Editing a nanobody against a Colwellia STAS/SEC14 protein

The target is a STAS/SEC14 domain-containing protein from an unclassified Colwellia.

Target sequence: MIQKFASHGQCQLTLDNNIIIIDAEGPWNVEFFKQMHANLQQVVLENFININYGIIVILKGETLATQEGLDYHLYKVKHGTAKAIAINMIHSSFALTTQLEFEAVYKKAGIKNKFFSDTPTAKQWLEKELVSL

Starting nanobody, numbered sequentially along the chain: EVQLVESGGGLVQPGGSLTLSCAASGFTSSNDDRAWYRQAPGKKRELVAGINYDGSTKYMDSVKGRFTISRDNAKNSVYLQMNSLRAEDTAVYYCAALVVYDSVYDPYWGQGTLVTVSS

Modelled complex:
């Protein structure tokens, strides 16, 4: 089942079973992360209370964030409940820098993470991570 | 094993030039992105210059017009030509590569080469 949520024009969230798919076009400032995390929190509260879920983020364009944005993102992810996050960078103009910056955030937050060149492979990995006792 | 080996660092006077080289092994250069990062003592590692697989480049503002990144895919190598060097360019320079293998992105780092700009 896929459910679409309205965004303020910088990202779009949809549901695919126990996976939240976030489609985001950079670059990003702290105001973007505040709004994106508010939308994500509502989806989680409505669908995944005490239910394991994963996130796929599809990044497009100039996929860079301000340091203030990355710091806020770290805070929210560290206090979040997602089991794992997969990042598809195939449409990123800055894949190397993006991975180095976002991977550091996710490792510091303690969330399992991996970076992919396509969504089907990301989904397969994420489904394996969600199957745990 | 993927390995990245930097060379060409050293001591140079202000206004001088150096060319850094980064030779890669363990993969074939075709669909990878490369970059040079640097880290001065007590500071965070920062992007200096990047070059995509298609040859497009990006530079941090303070090095634009002075530094040039280039790649030679036949030698599996990337270069940083540094001109008009300043004391603030003193740092350990690291080369980095982002390799796609079986639909997974894997970043790799070299060991670093020291550049000192001093009279």
């Amino acid at each position: 089942m896929i459910q679409k949520f309205a965004s303020h024009g910088q990202c779009q969230l949809t549901l695919d079973n126990n996976i939240i798919i976030i489609d985001a076009e950079g670059p990003w400032n702290v105001e973007f992360f505040k709004q994106m995390h508010a939308n994500l929190q509502q989806v989680v509260l409505e669908n995944f209370i005490n239910i394991n879920y994963g996130i796929i983020v599809i990044l497009k364009g100039e996929t860079l964030a301000t340091q203030e944005g990355l710091d806020y993102h770290l805070y929210k992810v560290k206090h979040g409940t997602a089991k794992a996050i997969a990042i598809n960078m195939i449409h990123s103009s800055f894949a190397l820098t993006t991975q180095l910056e976002f991977e550091a955030v996710y490792k510091k937050a303690g969330i399992k993470n991996k970076f992919f060149s396509d969504t089907p492979t990301a989904k397969q990995w994420l489904e394996k991570e969600l199957v745990s006792l | 094993e993927v390995q990245l080996v930097e060379s060409g660092g050293g001591l140079v006077q202000p206004g001088g030039s150096l060319t850094l080289s980064c030779a890669a092994s363990g993969f074939t250069s075709s669909n990878d992105d490369r970059a040079w990062y640097r880290q001065a003592p007590g500071k965070k590692r920062e992007l200096v210059a990047g070059i995509n697989y298609d040859g497009s480049t990006k530079y941090m503002d303070s090095v634009k017009g002075r530094f040039t990144i280039s790649r030679d895919n036949a030698k599996n190598s990337v270069y940083l030509q540094m001109n008009s060097l300043r004391a603030e360019d003193t740092a350990v320079y690291y080369c980095a590569a982002l390799v796609v293998y079986d639909s997974v992105y894997d970043p790799y780092w070299g060991q670093g080469t020291l550049v000192t700009v001093s009279s």

Every structure and binding outcome here is a computational prediction, not a measurement.

With D33P+Y101I, the nanobody is predicted to bind less readily than the starting design, our first incumbent. In CDR1, Asp33 grazes target Ala95 and Leu96, while proline reaches only Leu96. Position 101 in CDR3 makes no lasting contact either way, so the contacts explain little.

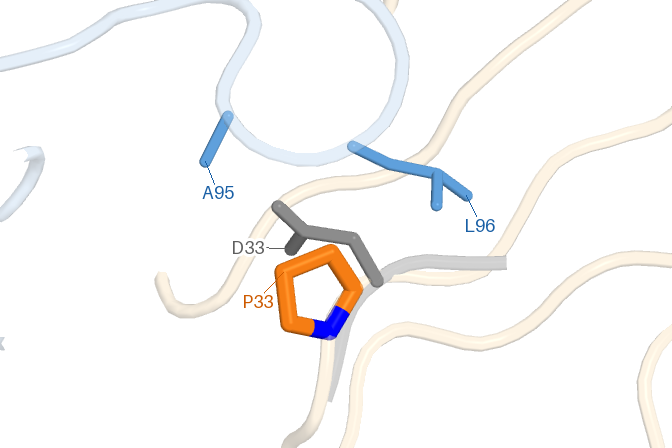
D33P beside target Ala95 and Leu96, with the old side chain gray, the new one orange and target residues blue. Only one of the repeated predictions is pictured each time, with dashes for its possible hydrogen bonds; a bond that most other predictions lack is treated as absent in the text.

D33S+V100Y+S103R+Y105T pushes predicted binding downward. In CDR3, Thr105 keeps the backbone pairing with target Phe115 but gives up tyrosine's packing against Met89, Phe115 and Phe116. Binder Arg103 loses serine's hydrogen bond to target Asp118, Tyr100 gains packing against target Ile90 and Ser117, and Ser33 remains marginal. The lost hydrophobic contact is a plausible cause, though not an isolated one.

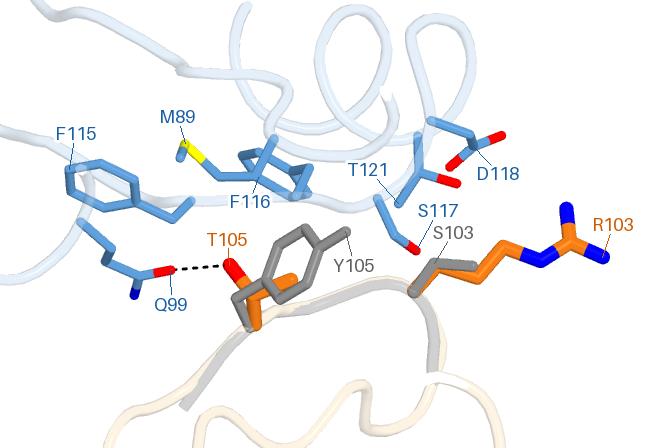
Y105T and S103R with target Met89, Phe115, Phe116, Ser117 and Asp118.

Set against the incumbent, the V100T mutant is predicted to bind about the same. Both side chains only brush target Ser117, leaving the new hydroxyl little to do. The starting design stays.

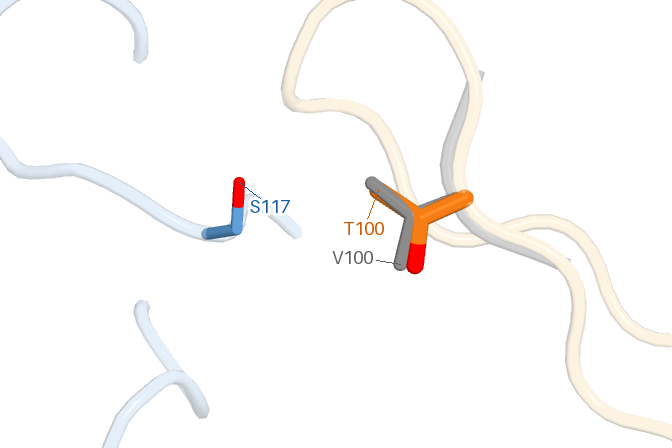
V100T beside target Ser117.

Carrying S56R+S103G, the nanobody is expected to bind more readily and becomes the incumbent. In CDR2, Arg56 lies against target Phe94, where serine had no stable contact. Binder Gly103 sheds contacts with target Asp118 and Thr121 but keeps its backbone pairing with Ser117. Elsewhere, binder Asp33 gains hydrogen bonds to the backbone of target Ala95 and Leu96, and binder Asn52 to that of Ser93. Neither edit can be credited alone.

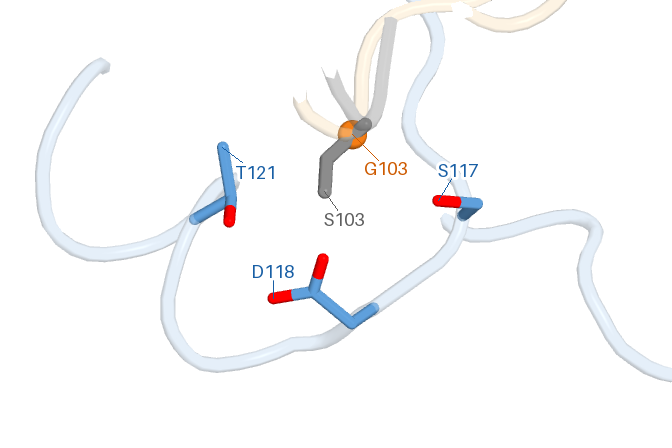
S103G with target Ser117, Asp118 and Thr121.

D33G+G50S+A96M+V104A drives predicted binding sharply downward, and the pose shifts. Binder Gly33 cannot make aspartate's hydrogen bonds, and Ala104 in CDR3 keeps target Phe116 but loses Lys114. Binder Ser50 and Met96 merely skim target Leu96. Trimming two working side chains probably does the damage.

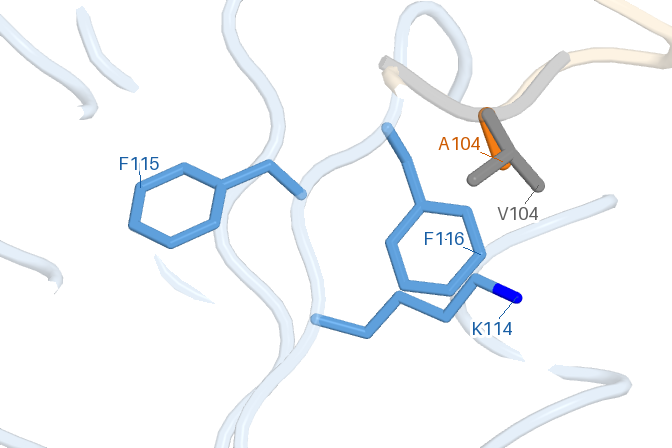
V104A with target Lys114, Phe115 and Phe116.

The G50Y mutant and the incumbent bind about equally in the prediction, so the edit is dropped. Where glycine in CDR2 hardly reached target Phe94, tyrosine rests against Phe94 and Leu96 and hydrogen-bonds to the Ala95 and Leu96 backbone. However, binder Asp33 loses its bond to Leu96, and binder Asn52 lets go of target Ser93 and Phe94. It looks like an even trade.

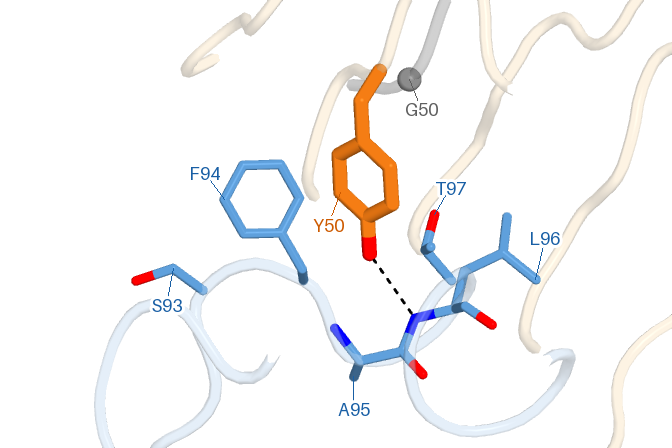
G50Y with target Ser93 through Thr97.

With N52D+D54N+T57L+Y101E, the nanobody is predicted to bind much as before, and the incumbent stands. In CDR2, Asp52 stays against target Phe94 but loses asparagine's bond to Ser93. Binder position 57 still only grazes Phe94, and positions 54 and 101 have no regular partner.

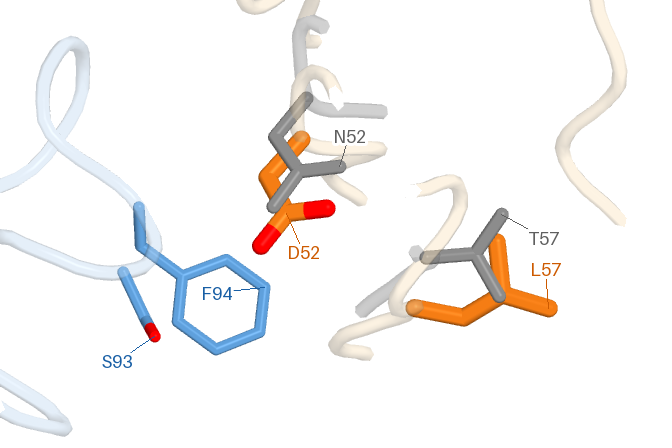
N52D and T57L with target Ser93 and Phe94.

D33I+L98D sends computed binding steeply downward. Binder Ile33 leans on target Ala95 but forfeits both hydrogen bonds. In CDR3, Leu98 covered target Ala95 and Leu96, whereas aspartate retains only Leu96 and puts a charge against that greasy side chain. Either change could be costly.

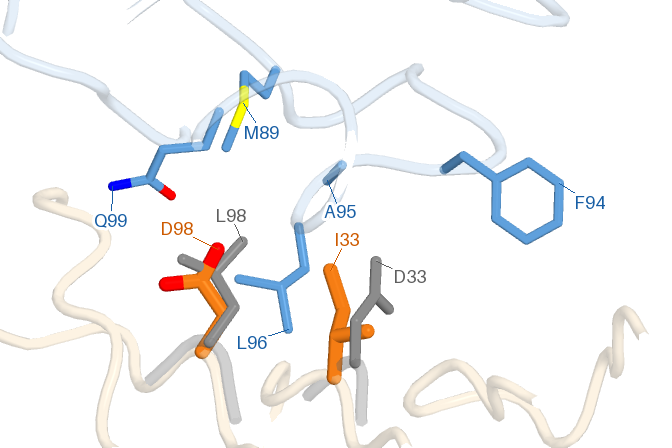
L98D and D33I with target Phe94, Ala95 and Leu96.

Compared with the incumbent, the D33L mutant is predicted to bind far more weakly. This isolates binder position 33. Target Ala95 and Leu96 begin a helix, where exposed backbone NH groups typically welcome a carboxylate. Leucine is roughly aspartate's shape but cannot accept hydrogen bonds, and it scarcely reaches either residue. Binder Asn52 also loses its contacts.

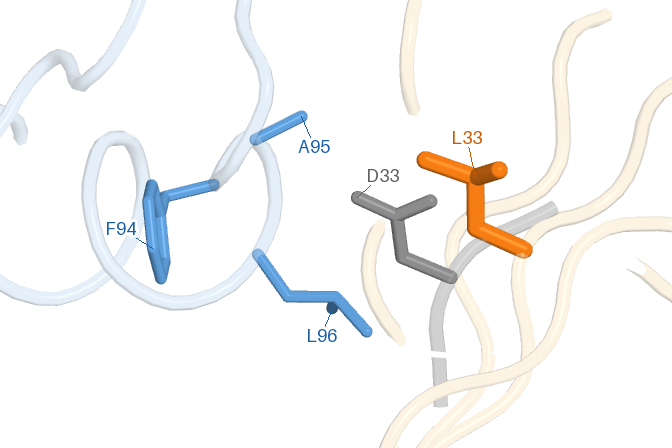
D33L with target Phe94, Ala95 and Leu96.

Given D33I alone, the nanobody is expected to bind far less readily. The same hydrogen bonds give way to glancing contact, and new bonds from framework Tyr37 to target Thr97 do not compensate. Isoleucine is thus enough for a large loss without L98D, whose own cost remains unknown.

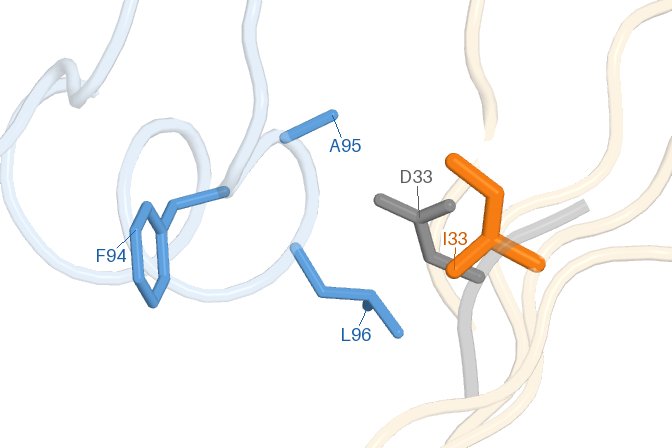
D33I with target Phe94, Ala95 and Leu96.

Y53R pushes predicted binding upward and is carried forward. In CDR2, tyrosine had no consistent contact, while arginine just reaches target Ile90. Binder Lys58 also gains packing and a hydrogen bond with target Thr97. A long, flexible hydrogen-bond donor may suit the Ile90 loop, though so light a contact explains the gain only partly.

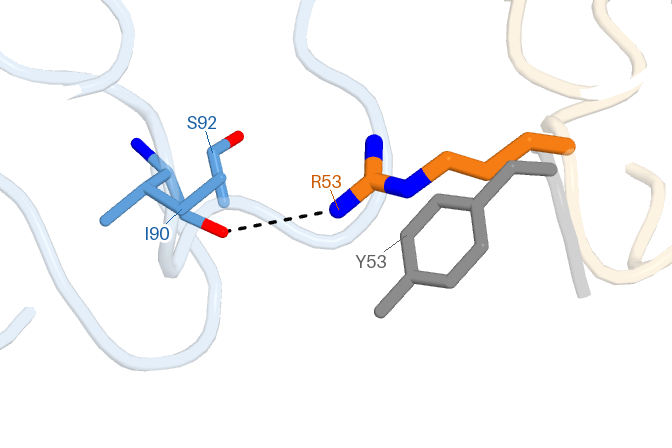
Y53R with target Ile90 and Ser92.

Beside the new incumbent, the D102Q mutant has about the same predicted affinity and is not kept. Both CDR3 side chains make only fleeting contact with target Thr121, so the charge appears to matter little.

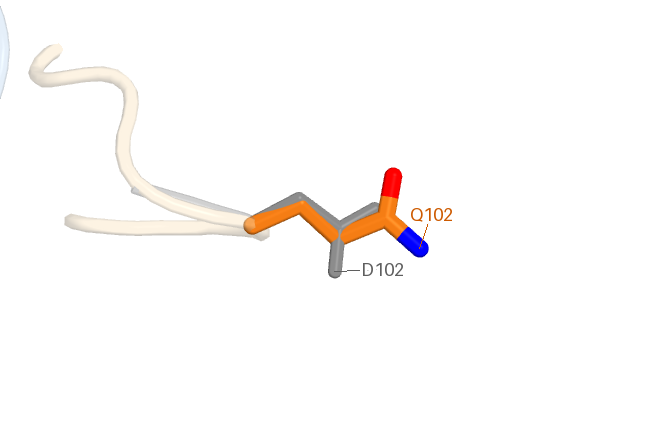
D102Q, with no target residue close enough to be drawn.

With G103R+Y105V, the nanobody is modelled to bind as before, leaving the incumbent in place. Binder Arg103 adds a salt bridge to target Asp118 and packing against Thr121. Binder Val105 preserves tyrosine's contacts with target Met89 and Phe115 through Ser117. The earlier Thr105, similar in shape but polar, lost most of that packing, which suggests that hydrophobicity matters more here than a ring, although neither edit was tested alone.

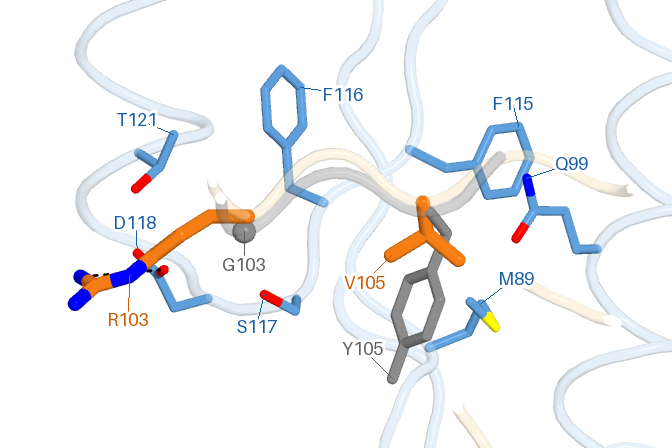
Y105V and G103R with target Met89, Phe115, Phe116, Asp118 and Thr121.

D32N+N52D+T57L+V100L moves predicted binding upward, and all four edits join the incumbent. Binder Leu100 settles against target Ser117, which valine only brushed, and binder Asp52 bonds to the backbone of target Phe94 instead of Ser93. Binder Asn32 and Leu57 remain peripheral, while Lys58 trades target Thr97 for a salt bridge with Glu62 and packing against Leu64. N52D and T57L appeared earlier in a neutral mutant, so the gain may depend on the other edits or the changed background.

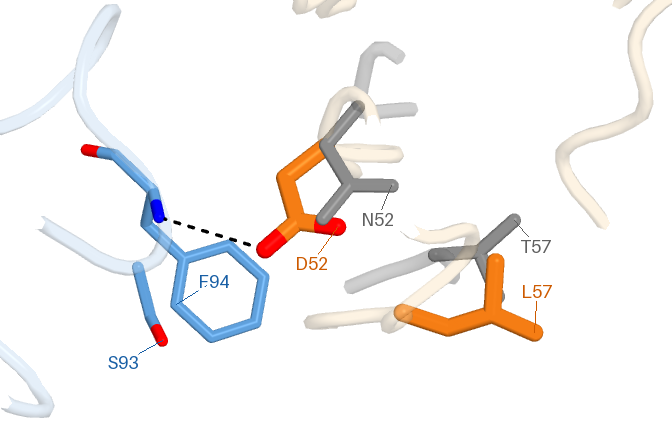
N52D and T57L beside target Ser93 and Phe94.

Against that incumbent, the P107L mutant is predicted to bind far more weakly. In CDR3, proline sits against target Gln99 and Leu100, whereas leucine meets target Leu96 and Leu100. Binder Asp33 and Asp52 both lose their bonds to the target backbone, suggesting that the compact, rigid proline helps seat the other loops.

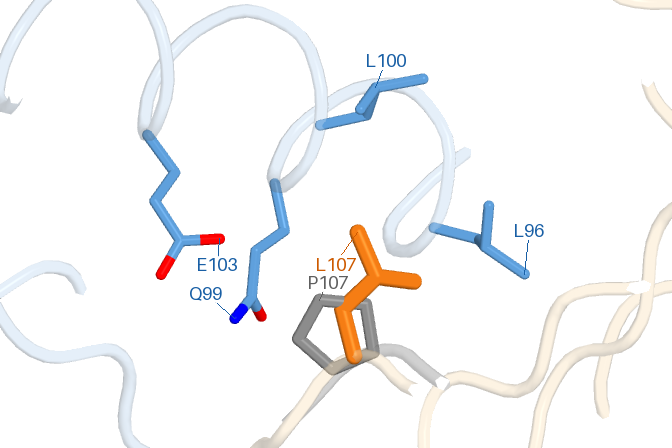
P107L with target Leu96, Gln99, Leu100 and Glu103.

The best design overall is D32N+N52D+Y53R+S56R+T57L+V100L+S103G, predicted to bind far better than the start, with a confidently modelled interface.

Final sequence: EVQLVESGGGLVQPGGSLTLSCAASGFTSSNNDRAWYRQAPGKKRELVAGIDRDGRLKYMDSVKGRFTISRDNAKNSVYLQMNSLRAEDTAVYYCAALVLYDGVYDPYWGQGTLVTVSS

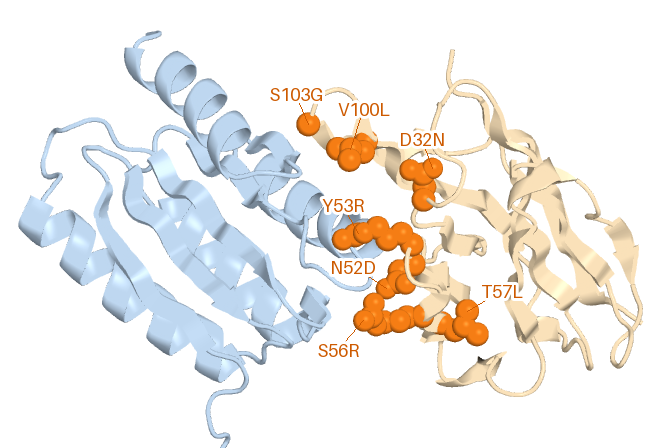
The final complex, with the target pale blue, the binder pale orange and side chains that differ from the start as orange spheres.

The predictions favor a binder that satisfies the target's backbone around the start of the Ala95 helix. Aspartate at binder position 33 is the clearest preference, accompanied in the final model by Asp52 bonding to target Phe94 and Arg53 to target Ile90 and Ser92. Long basic side chains at binder positions 56 and 58 cover target Phe94, with Lys58 also pairing with Glu62.

They also favor nonpolar packing: binder Leu98 against target Ala95 and Leu96, and binder Tyr37, Pro107 and Trp109 around target Leu100. Binder positions 103 and 105 pair backbone to backbone with target Ser117 and Phe115, with hydrophobic side chains at 104 and 105 covering the target's strand. The changes most clearly to avoid are an aliphatic residue at binder position 33 and leucine in place of Pro107.